# Antibody mutations at the surface of a bacterial TIR domain

Our target is a TIR domain-containing protein from Bacillota, and our binder is an antibody Fv.

Target sequence: MVKVFLSCSSHDQTYIKYIIDDLRTLPEKYKLFYFLPPYKKDIPIDNIIERLYDIDLFILFITNNSLNSQFVQRELSQAIYLNNLNRIKEICPISLDNSIDVFKDSRIPEYIKNRIYLSESPLETVQIVRNFILNY

Starting antibody: VH: QVQLVQSGAEVKKPGASVKVSCKASGYIFTNYYINWVRQAPGQGLEWMGDISAYNGKTQYDKKFQGRVTMTRDTSISTAYMELSRLRSDDTAVYYCARDSGAARFRLYLGVWGQGTTVTVSS VL: DIQMTQSPSFLSASVGDRVTITCRASQGIGTLLAWYQQKPEKAPKRLIYATQILSSGVPSRFSGSGSGTEFTLTISSLQPEDFATYYCQQGYDGSRTFGQGTKLEIK

Predicted structure:
């Protein structure tokens, strides 16, 4: 079982739901974790952070919305920590917004700046994500 | 709109140098690599090397190592390729091209300049 | 260096034909292959990258497949505007090696 966490802002949900719908064709050995509306109940961020200990792959969808999200920033900080400990095997940051200067933007931790994929379309994003997951 | 605009055609004598410019617009220049590819008349495409627009780090194909220098000026979003000790078989169209932008997929050339014809003749 | 060999070097076909161009790498390159179209007097245009991903605006009659050392570009129904030279390109070892090209003529 390969556990994949998708870190994103709920304000990007239309874009991200398109990606998730395509990813449903992945083999059943891949399990996706994400938090998008509609929510059943408020989930404390600390419970989400604890779940990252069981995650193999961490995917970050970079937008102005996600970089400004306190939840996404905490998820990313924890994923970086766990990647340093070899608990999270790989971090895949993908920028969906070509207006973001990925090397100069202070909201982006130095640790991930040289790992960022730049996507120019939802179709390209799907292919980056699938390639990352399937080649793990 | 994303575009790369190159400097005009050049005529050079053997032994001279040529410096071709490639001005980028419509995107964040420092996010991407600029590649240089040439094409001799009636021939195929030949990759020469690339440069990171962010930090200026270069990689040159072995065929051009020692004769090519790639630089960039981030203040004007411009990349440069200089080829020295020109020979008649350096006559070609020289293209700049922007990669796909992904750190692990930046090996694909999605945006191309219009090309610069360099003619080397005695 | 990784050598890229295209076949055929020259192809003549009629409008409506299914056309297949093959690219072979001298060693395994995973899926790190792109296809370019070049018309006379113009810069190359990327059609496909990562073996099978169509670039924006590329008609769906173009498709790519393969992995490892063998790759194909297919045009399912050839159109008059598809007259061009086609190049594959690998990006596996940090360099970019192009195939020698396939010139496609429309009968």
């Amino acid at each position: 079982m390969v556990k994949v966490f998708l870190s994103c802002s709920s304000h990007d949900q239309t874009y991200i739901k398109y990606i998730i719908d395509d990813l449903r064709t992945l083999p059943e050995k891949y399990k996706l974790f994400y938090f998008l509306p509609p929510y059943k109940k408020d989930i404390p961020i600390d419970n989400i952070i604890e779940r990252l200990y069981d995650i193999d792959l961490f995917i970050l969808f970079i937008t102005n919305n996600s970089l400004n999200s306190q939840f996404v920033q905490r998820e990313l900080s924890q994923a970086i920590y766990l990647n340093n400990l070899n608990r999270i095997k790989e971090i895949c940051p993908i920028s969906l917004d070509n207006s973001i200067d990925v090397f100069k933007d202070s909201r982006i931790p130095e640790y991930i700046k040289n790992r960022i994929y730049l996507s120019e379309s939802p179709l390209e994003t799907v292919q980056i994500v699938r390639n990352f997951i399937l080649n793990y | 709109q994303v575009q790369l605009v190159q400097s005009g055609a050049e005529v050079k004598k053997p032994g001279a140098s040529v410096k071709v410019s490639c001005k980028a617009s419509g995107y964040i220049f420092t996010n991407y690599y600029i590649n240089w590819v040439r094409q001799a008349p009636g021939q195929g495409l030949e990759w020469m090397g690339d440069i990171s627009a962010y930090n200026g780090k270069t990689q040159y194909d072995k065929k051009f190592q020692g004769r090519v220098t790639m630089t960039r000026d981030t203040s004007i979003s411009t990349a440069y390729m200089e080829l020295s000790r020109l020979r008649s078989d350096d006559t070609a169209v020289y293209y700049c091209a922007r990669d796909s932008g992904a750190a692990r997929f930046r090996l694909y050339l999605g945006v191309w300049g219009q090309g610069t014809t360099v003619t080397v003749s005695s | 260096d990784i050598q890229m060999t295209q076949s055929p070097s020259f192809l003549s076909a009629s409008v409506g034909d299914r056309v297949t161009i093959t690219c072979r790498a001298s060693q395994g390159i995973g899926t790190l292959l792109a296809w370019y179209q070049q018309k006379p007097e113009k810069a190359p245009k990327r059609l496909i990258y990562a073996t099978q991903i169509l670039s924006s605006g590329v008609p769906s009659r173009f498709s790519g497949s393969g992995s490892g050392t063998e790759f194909t570009l297919t045009i399912s129904s050839l159109q008059p505007e598809d007259f061009a030279t086609y190049y594959c390109q690998q990006g596996y070892d940090g360099s970019r090696t192009f195939g020698q090209g396939t010139k496609l003529e429309i009968k």

The site lies mostly on target loops, within Asn98 to Phe103 and Asn114 to Ser121, and extends onto helical residues including Leu123, Glu124 and Gln127. Numbering runs sequentially along each chain and follows no antibody scheme.

All the structures and binding changes here are computed predictions, with no measurement behind them. We compare each design with the parent sequence, meaning the best one so far.

## 1. Heavy-chain G101M

We begin in CDR-H3 with G101M, which scores far below the starting antibody. The glycine only grazes target Ile116 and Leu118, and with methionine the antibody cannot be placed reliably. There may be no room for a side chain here, or the loop may need glycine's flexibility. Glycine stays.

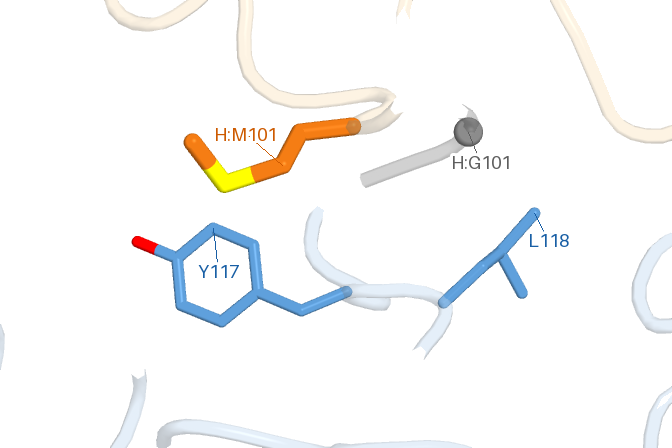
Heavy-chain G101M near target Tyr117 and Leu118, with the old residue gray, the new one orange and the target's residues blue. Dashes in these pictures mark polar contacts in a single prediction; only those that persist from model to model count as bonds in the text.

## 2. Heavy-chain N31D

With N31D in CDR-H1, predicted affinity falls sharply. The asparagine hydrogen-bonds to the backbone of target Ile100 and Val102 and rests against target Leu118, while the mutant has no dependable pose. Aspartate is similar in shape, but its side chain is charged and cannot donate a hydrogen bond, which may explain the loss. We keep asparagine.

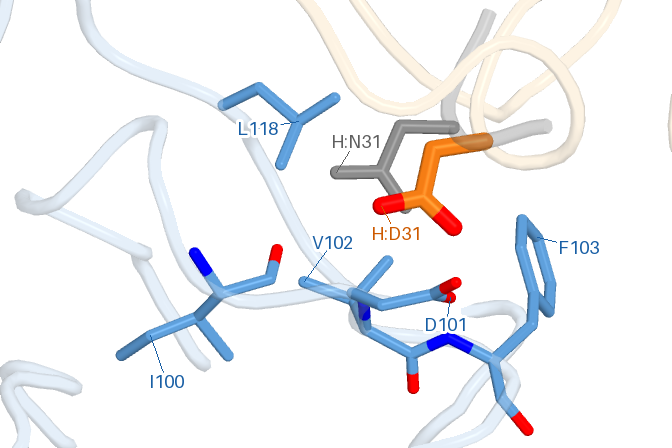
Heavy-chain N31D laid onto the parent's pose, with target Ile100 to Phe103 and Leu118.

## 3. Heavy-chain F105N

F105N, in CDR-H3, is predicted to bind better. Phenylalanine lies against target Tyr117, Ile128 and Asn131. Asparagine retains the Tyr117 contact and adds a hydrogen bond to the backbone of target Leu118, apparently a worthwhile trade.

The surroundings shift too. Heavy-chain Ala102 meets target Leu118, heavy-chain Ala103 moves from target Arg115 to Asn114, and heavy-chain Arg104 picks up target Arg115. Light-chain Tyr49 loses its hydrogen bond to target Glu124. This design becomes the parent sequence.

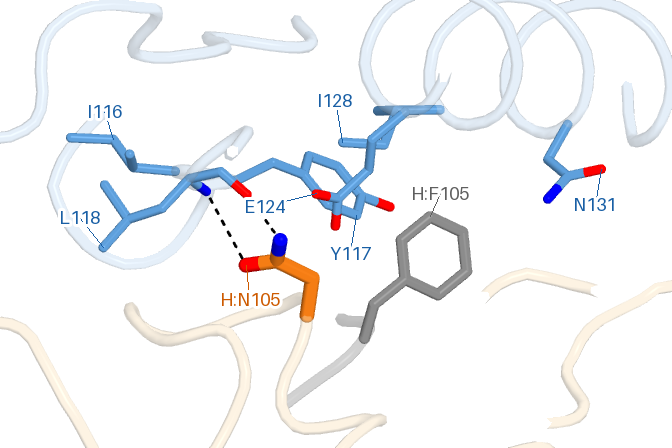
Heavy-chain F105N among target Tyr117, Leu118, Ile128 and Asn131.

## 4. Heavy-chain R98W

At the base of CDR-H3, R98W gives a much poorer predicted binder. Arginine forms a salt bridge with target Glu120, and with tryptophan no convincing complex emerges. Either the lost charge or the bulky ring could be responsible. Arginine remains.

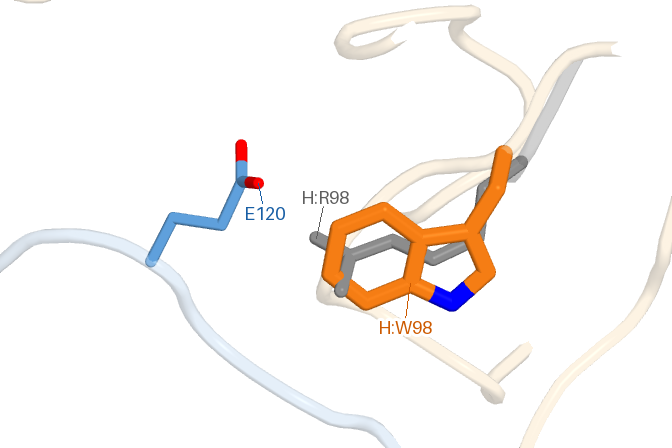
Heavy-chain R98W laid onto the parent's pose beside target Glu120.

## 5. Heavy-chain N31D

Now N31D appears on the sequence carrying F105N, and it scores far below that parent. The asparagine it replaces still bonds to the backbone of target Ile100 and Val102, and aspartate again leaves the placement uncertain. The altered CDR-H3 does not rescue it, so we set it aside.

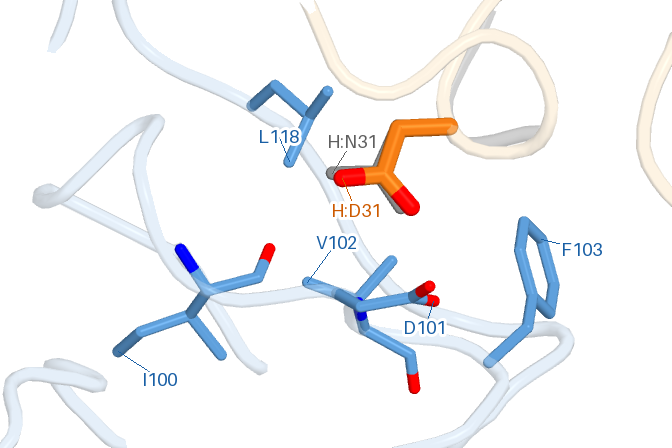
Heavy-chain N31D overlaid on the parent's pose, near target Ile100, Asp101 and Val102.

## 6. Light-chain A50L

Over in CDR-L2, predicted affinity rises with A50L. Alanine hardly reaches target Gln127, whereas leucine sits against both Glu124 and Gln127 on the target's helix. Remember that polar side chains have carbon stretches a leucine can cover, and filling that space probably accounts for the gain. We carry A50L forward with F105N.

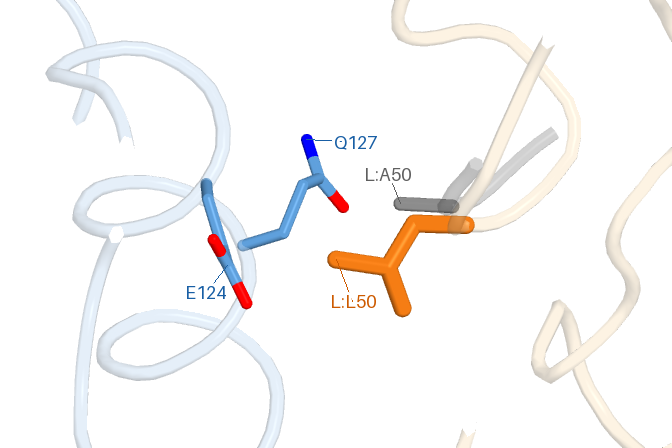
Light-chain A50L beside target Glu124 and Gln127.

## 7. Heavy-chain N105V

Back in CDR-H3, N105V is predicted to bind much worse. Valine still touches target Tyr117, but the hydrogen bond to the backbone of target Leu118 disappears, and heavy-chain Arg104 comes away from target Ile116 and Tyr117. That suggests asparagine also helps seat the neighbouring part of the loop. The parent sequence stands.

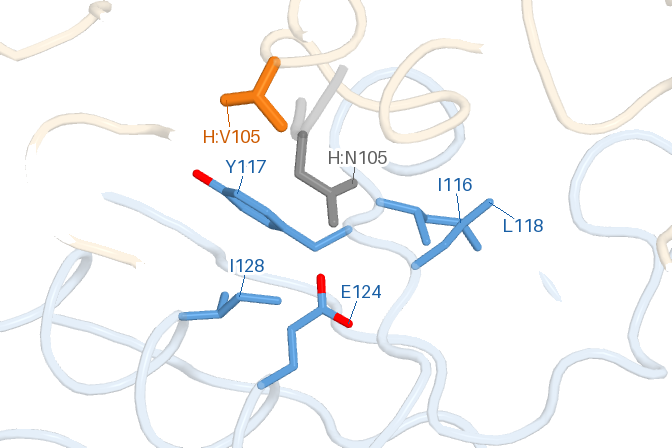
Heavy-chain N105V with target Ile116, Tyr117 and Leu118.

## 8. Heavy-chain I28T and N105W

Pairing I28T in CDR-H1 with N105W in CDR-H3 makes predicted affinity fall steeply. In the parent, the isoleucine covers target Ser99, Ile100 and Asp101, and the asparagine engages target Tyr117 and Leu118. Threonine offers less nonpolar surface and tryptophan adds bulk, but the resulting structure is unreliable and we cannot separate their effects. Neither is kept.

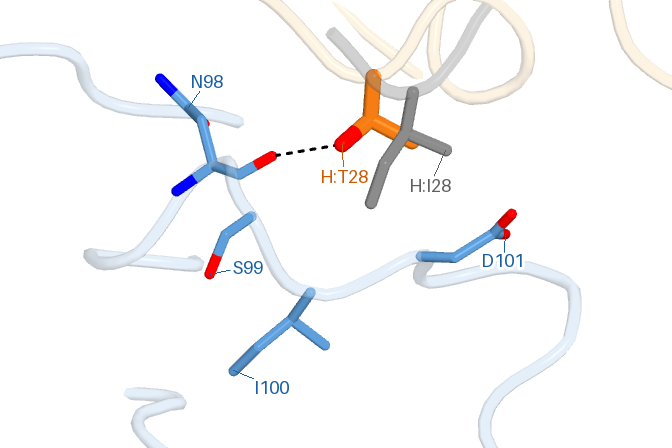
Heavy-chain I28T beside target Asn98 to Asp101.

## 9. Heavy-chain Y54I and light-chain L50H

Y54I in CDR-H2, together with L50H in CDR-L2, scores far below the parent sequence. The tyrosine leans on target Phe103, and the leucine on target Glu124 and Gln127. The mutant has no trustworthy pose. Losing an aromatic contact could matter, as could bringing a polar ring to the helix. We drop both mutations.

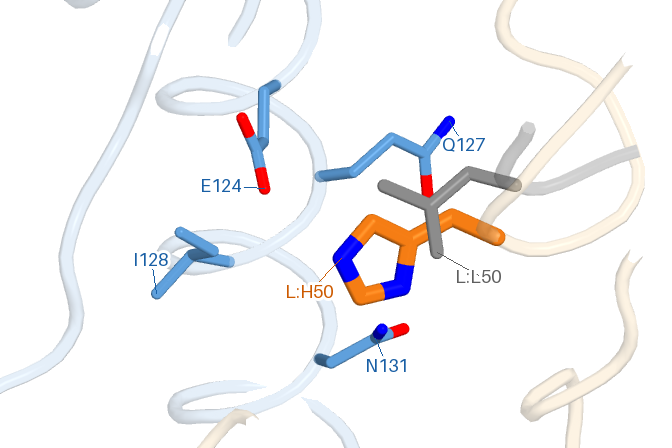
Light-chain L50H near target Glu124, Gln127, Ile128 and Asn131.

## 10. Heavy-chain N31D and light-chain I53T

Combine N31D with I53T in CDR-L2, and we have a far poorer predicted binder. The parent's asparagine bonds to the backbone of target Ile100 and Val102, and its isoleucine touches target Leu123. The mutant's contacts are uncertain. Since N31D is damaging alone, we learn little about I53T, and neither goes forward.

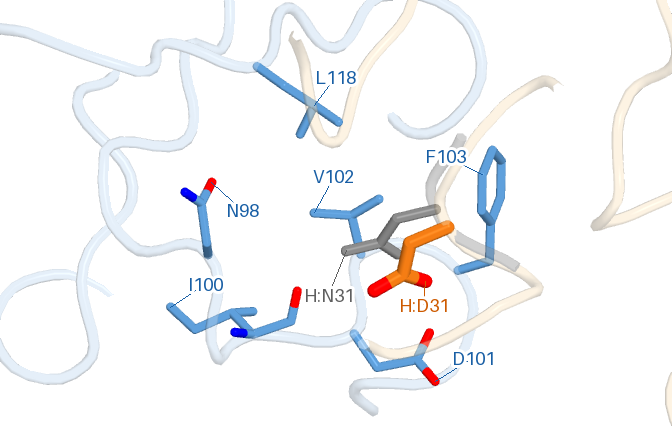
Heavy-chain N31D superimposed on the parent's pose, with target Asn98, Ile100 and Val102.

## 11. Heavy-chain Y32S

The CDR-H1 mutation Y32S is predicted to bind far worse. Tyrosine presses against target Leu118, and with serine no clear binding arrangement appears. Serine is presumably too small and polar to cover that leucine, so tyrosine stays.

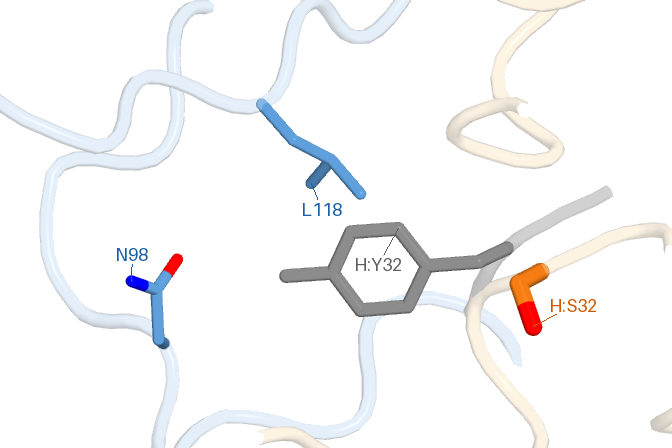
Heavy-chain Y32S near target Asn98 and Leu118.

## 12. Light-chain Y49F

Y49F, in the framework, scores about level with the parent sequence. Removing the hydroxyl costs a hydrogen bond to target Ser121, while the ring still rests on target Glu124. That bond seems to contribute little. With no gain, we retain tyrosine.

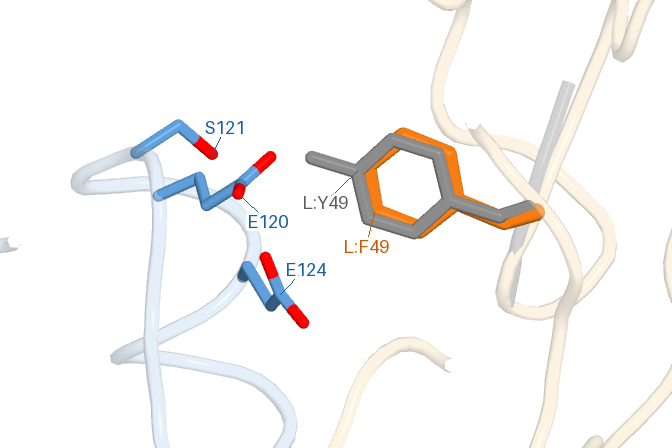
Light-chain Y49F with target Glu120, Ser121 and Glu124.

## 13. Heavy-chain G101V and N105L

With G101V and N105L in CDR-H3, predicted affinity falls a long way. The parent's glycine brushes target Leu118, while its asparagine bonds to that residue's backbone and touches target Tyr117. The mutant cannot be positioned with confidence. This fits designs 1 and 7, though either mutation could be the cause, and both are discarded.

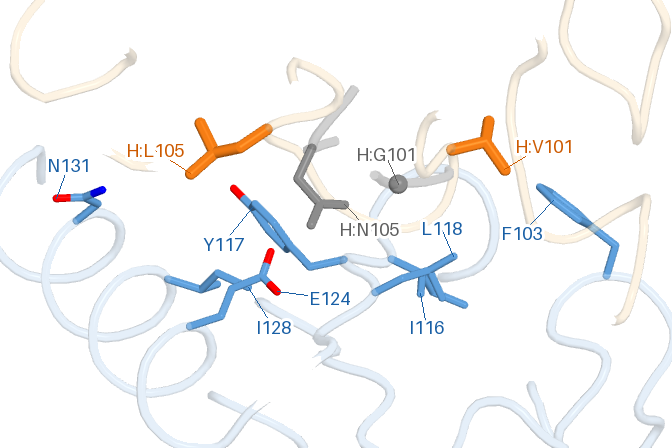
Heavy-chain G101V and N105L laid onto the parent's pose, near target Ile116, Tyr117 and Leu118.

## 14. Heavy-chain R104Y and light-chain I53L

R104Y in CDR-H3 plus I53L in CDR-L2 scores far below the parent sequence. Arginine makes a salt bridge with target Glu90, bonds to the backbone of target Asn114 and lies along target Arg115, Ile116 and Tyr117. Tyrosine reaches only Asn114.

Meanwhile, the light-chain contact moves from target Leu123 to Gln127, and heavy-chain Asn105 loses its bond to target Leu118. The reduced CDR-H3 contact is a plausible cause, but neither mutation is tested alone. The parent sequence is unchanged.

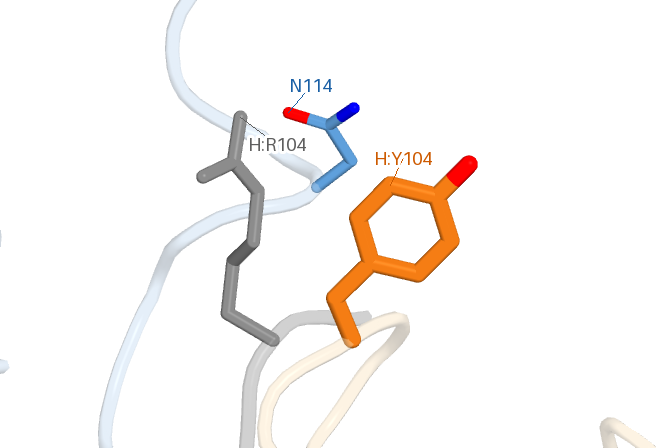
Heavy-chain R104Y beside target Asn114, with the parent laid onto the new pose.

## 15. Heavy-chain N31F and A103H

N31F in CDR-H1 and A103H in CDR-H3 yield a much poorer predicted binder. Phenylalanine cannot reproduce asparagine's hydrogen bonds to target Ile100 and Val102, and histidine puts a ring where alanine meets target Asn114. With no credible pose and both mutations together, the cause stays open. We take neither.

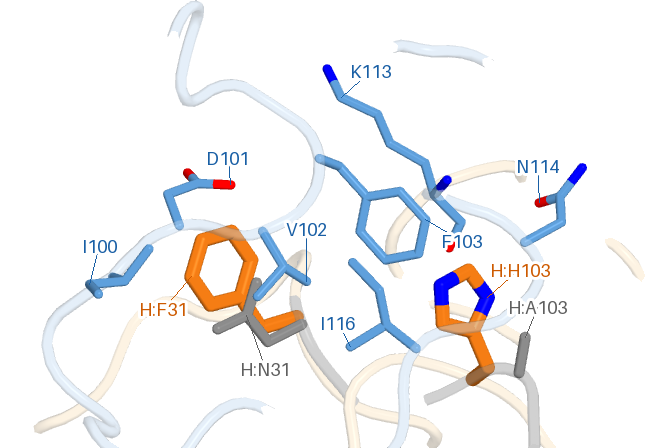
Heavy-chain N31F and A103H overlaid on the parent's pose, with target Ile100, Val102, Phe103 and Asn114.

## 16. Heavy-chain A103L and R104I

The adjacent CDR-H3 mutations A103L and R104I score above the parent sequence. Leucine keeps alanine's contact with target Asn114 and also reaches target Phe103. Isoleucine still lies along target Arg115, Ile116 and Tyr117, without holding a positive charge beside Arg115.

The arginine's salt bridge to target Glu90 and hydrogen bond to target Asn114 are gone, as is the bond from heavy-chain Asn105 to target Leu118. Added packing and reduced repulsion may outweigh those losses, but we can credit only the pair. Both are kept.

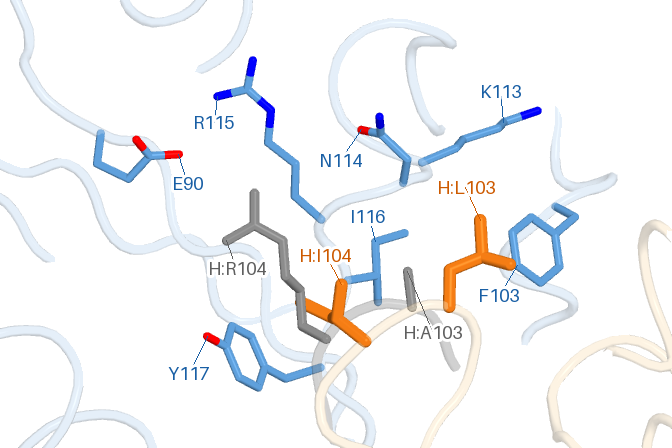
Heavy-chain A103L and R104I among target Glu90, Phe103 and Lys113 to Tyr117.

## What this target asks of a binder

Design 16 is our best overall, carrying heavy-chain A103L, R104I and F105N with light-chain A50L. It is predicted to bind far better than the starting antibody, with a confidently modelled interface.

Final antibody: VH: QVQLVQSGAEVKKPGASVKVSCKASGYIFTNYYINWVRQAPGQGLEWMGDISAYNGKTQYDKKFQGRVTMTRDTSISTAYMELSRLRSDDTAVYYCARDSGALINRLYLGVWGQGTTVTVSS VL: DIQMTQSPSFLSASVGDRVTITCRASQGIGTLLAWYQQKPEKAPKRLIYLTQILSSGVPSRFSGSGSGTEFTLTISSLQPEDFATYYCQQGYDGSRTFGQGTKLEIK

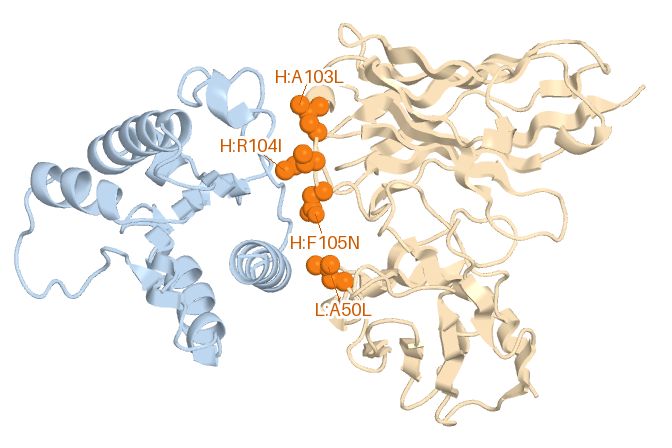
The whole final complex, with the target pale blue, the antibody pale orange and side chains that differ from the start as orange spheres.

The predictions favor a CDR-H3 that follows the target loop from Asn114 to Leu118. That means glycine at heavy-chain 101, aliphatic side chains together at 103 and 104, and asparagine over phenylalanine or valine at 105. That asparagine's hydrogen bond is absent from the best design, so its size and shape may matter too.

Elsewhere, they favor the amide of heavy-chain Asn31 against the target backbone and the ring of heavy-chain Tyr32 on target Leu118. Heavy-chain Ile28 and Tyr54 supply further packing, although neither is tested alone. Arginine is preferred to tryptophan at heavy-chain 98, even though the final salt bridge to target Glu120 comes from light-chain Arg46. Along the target helix, the predictions favor leucine at light-chain 50 and accept tyrosine or phenylalanine at light-chain 49.

What they argue against, all in the heavy chain, is aspartate at 31, a small polar residue at 32, added bulk at 101, and changes that pull residue 104 away from target Ile116 and Tyr117.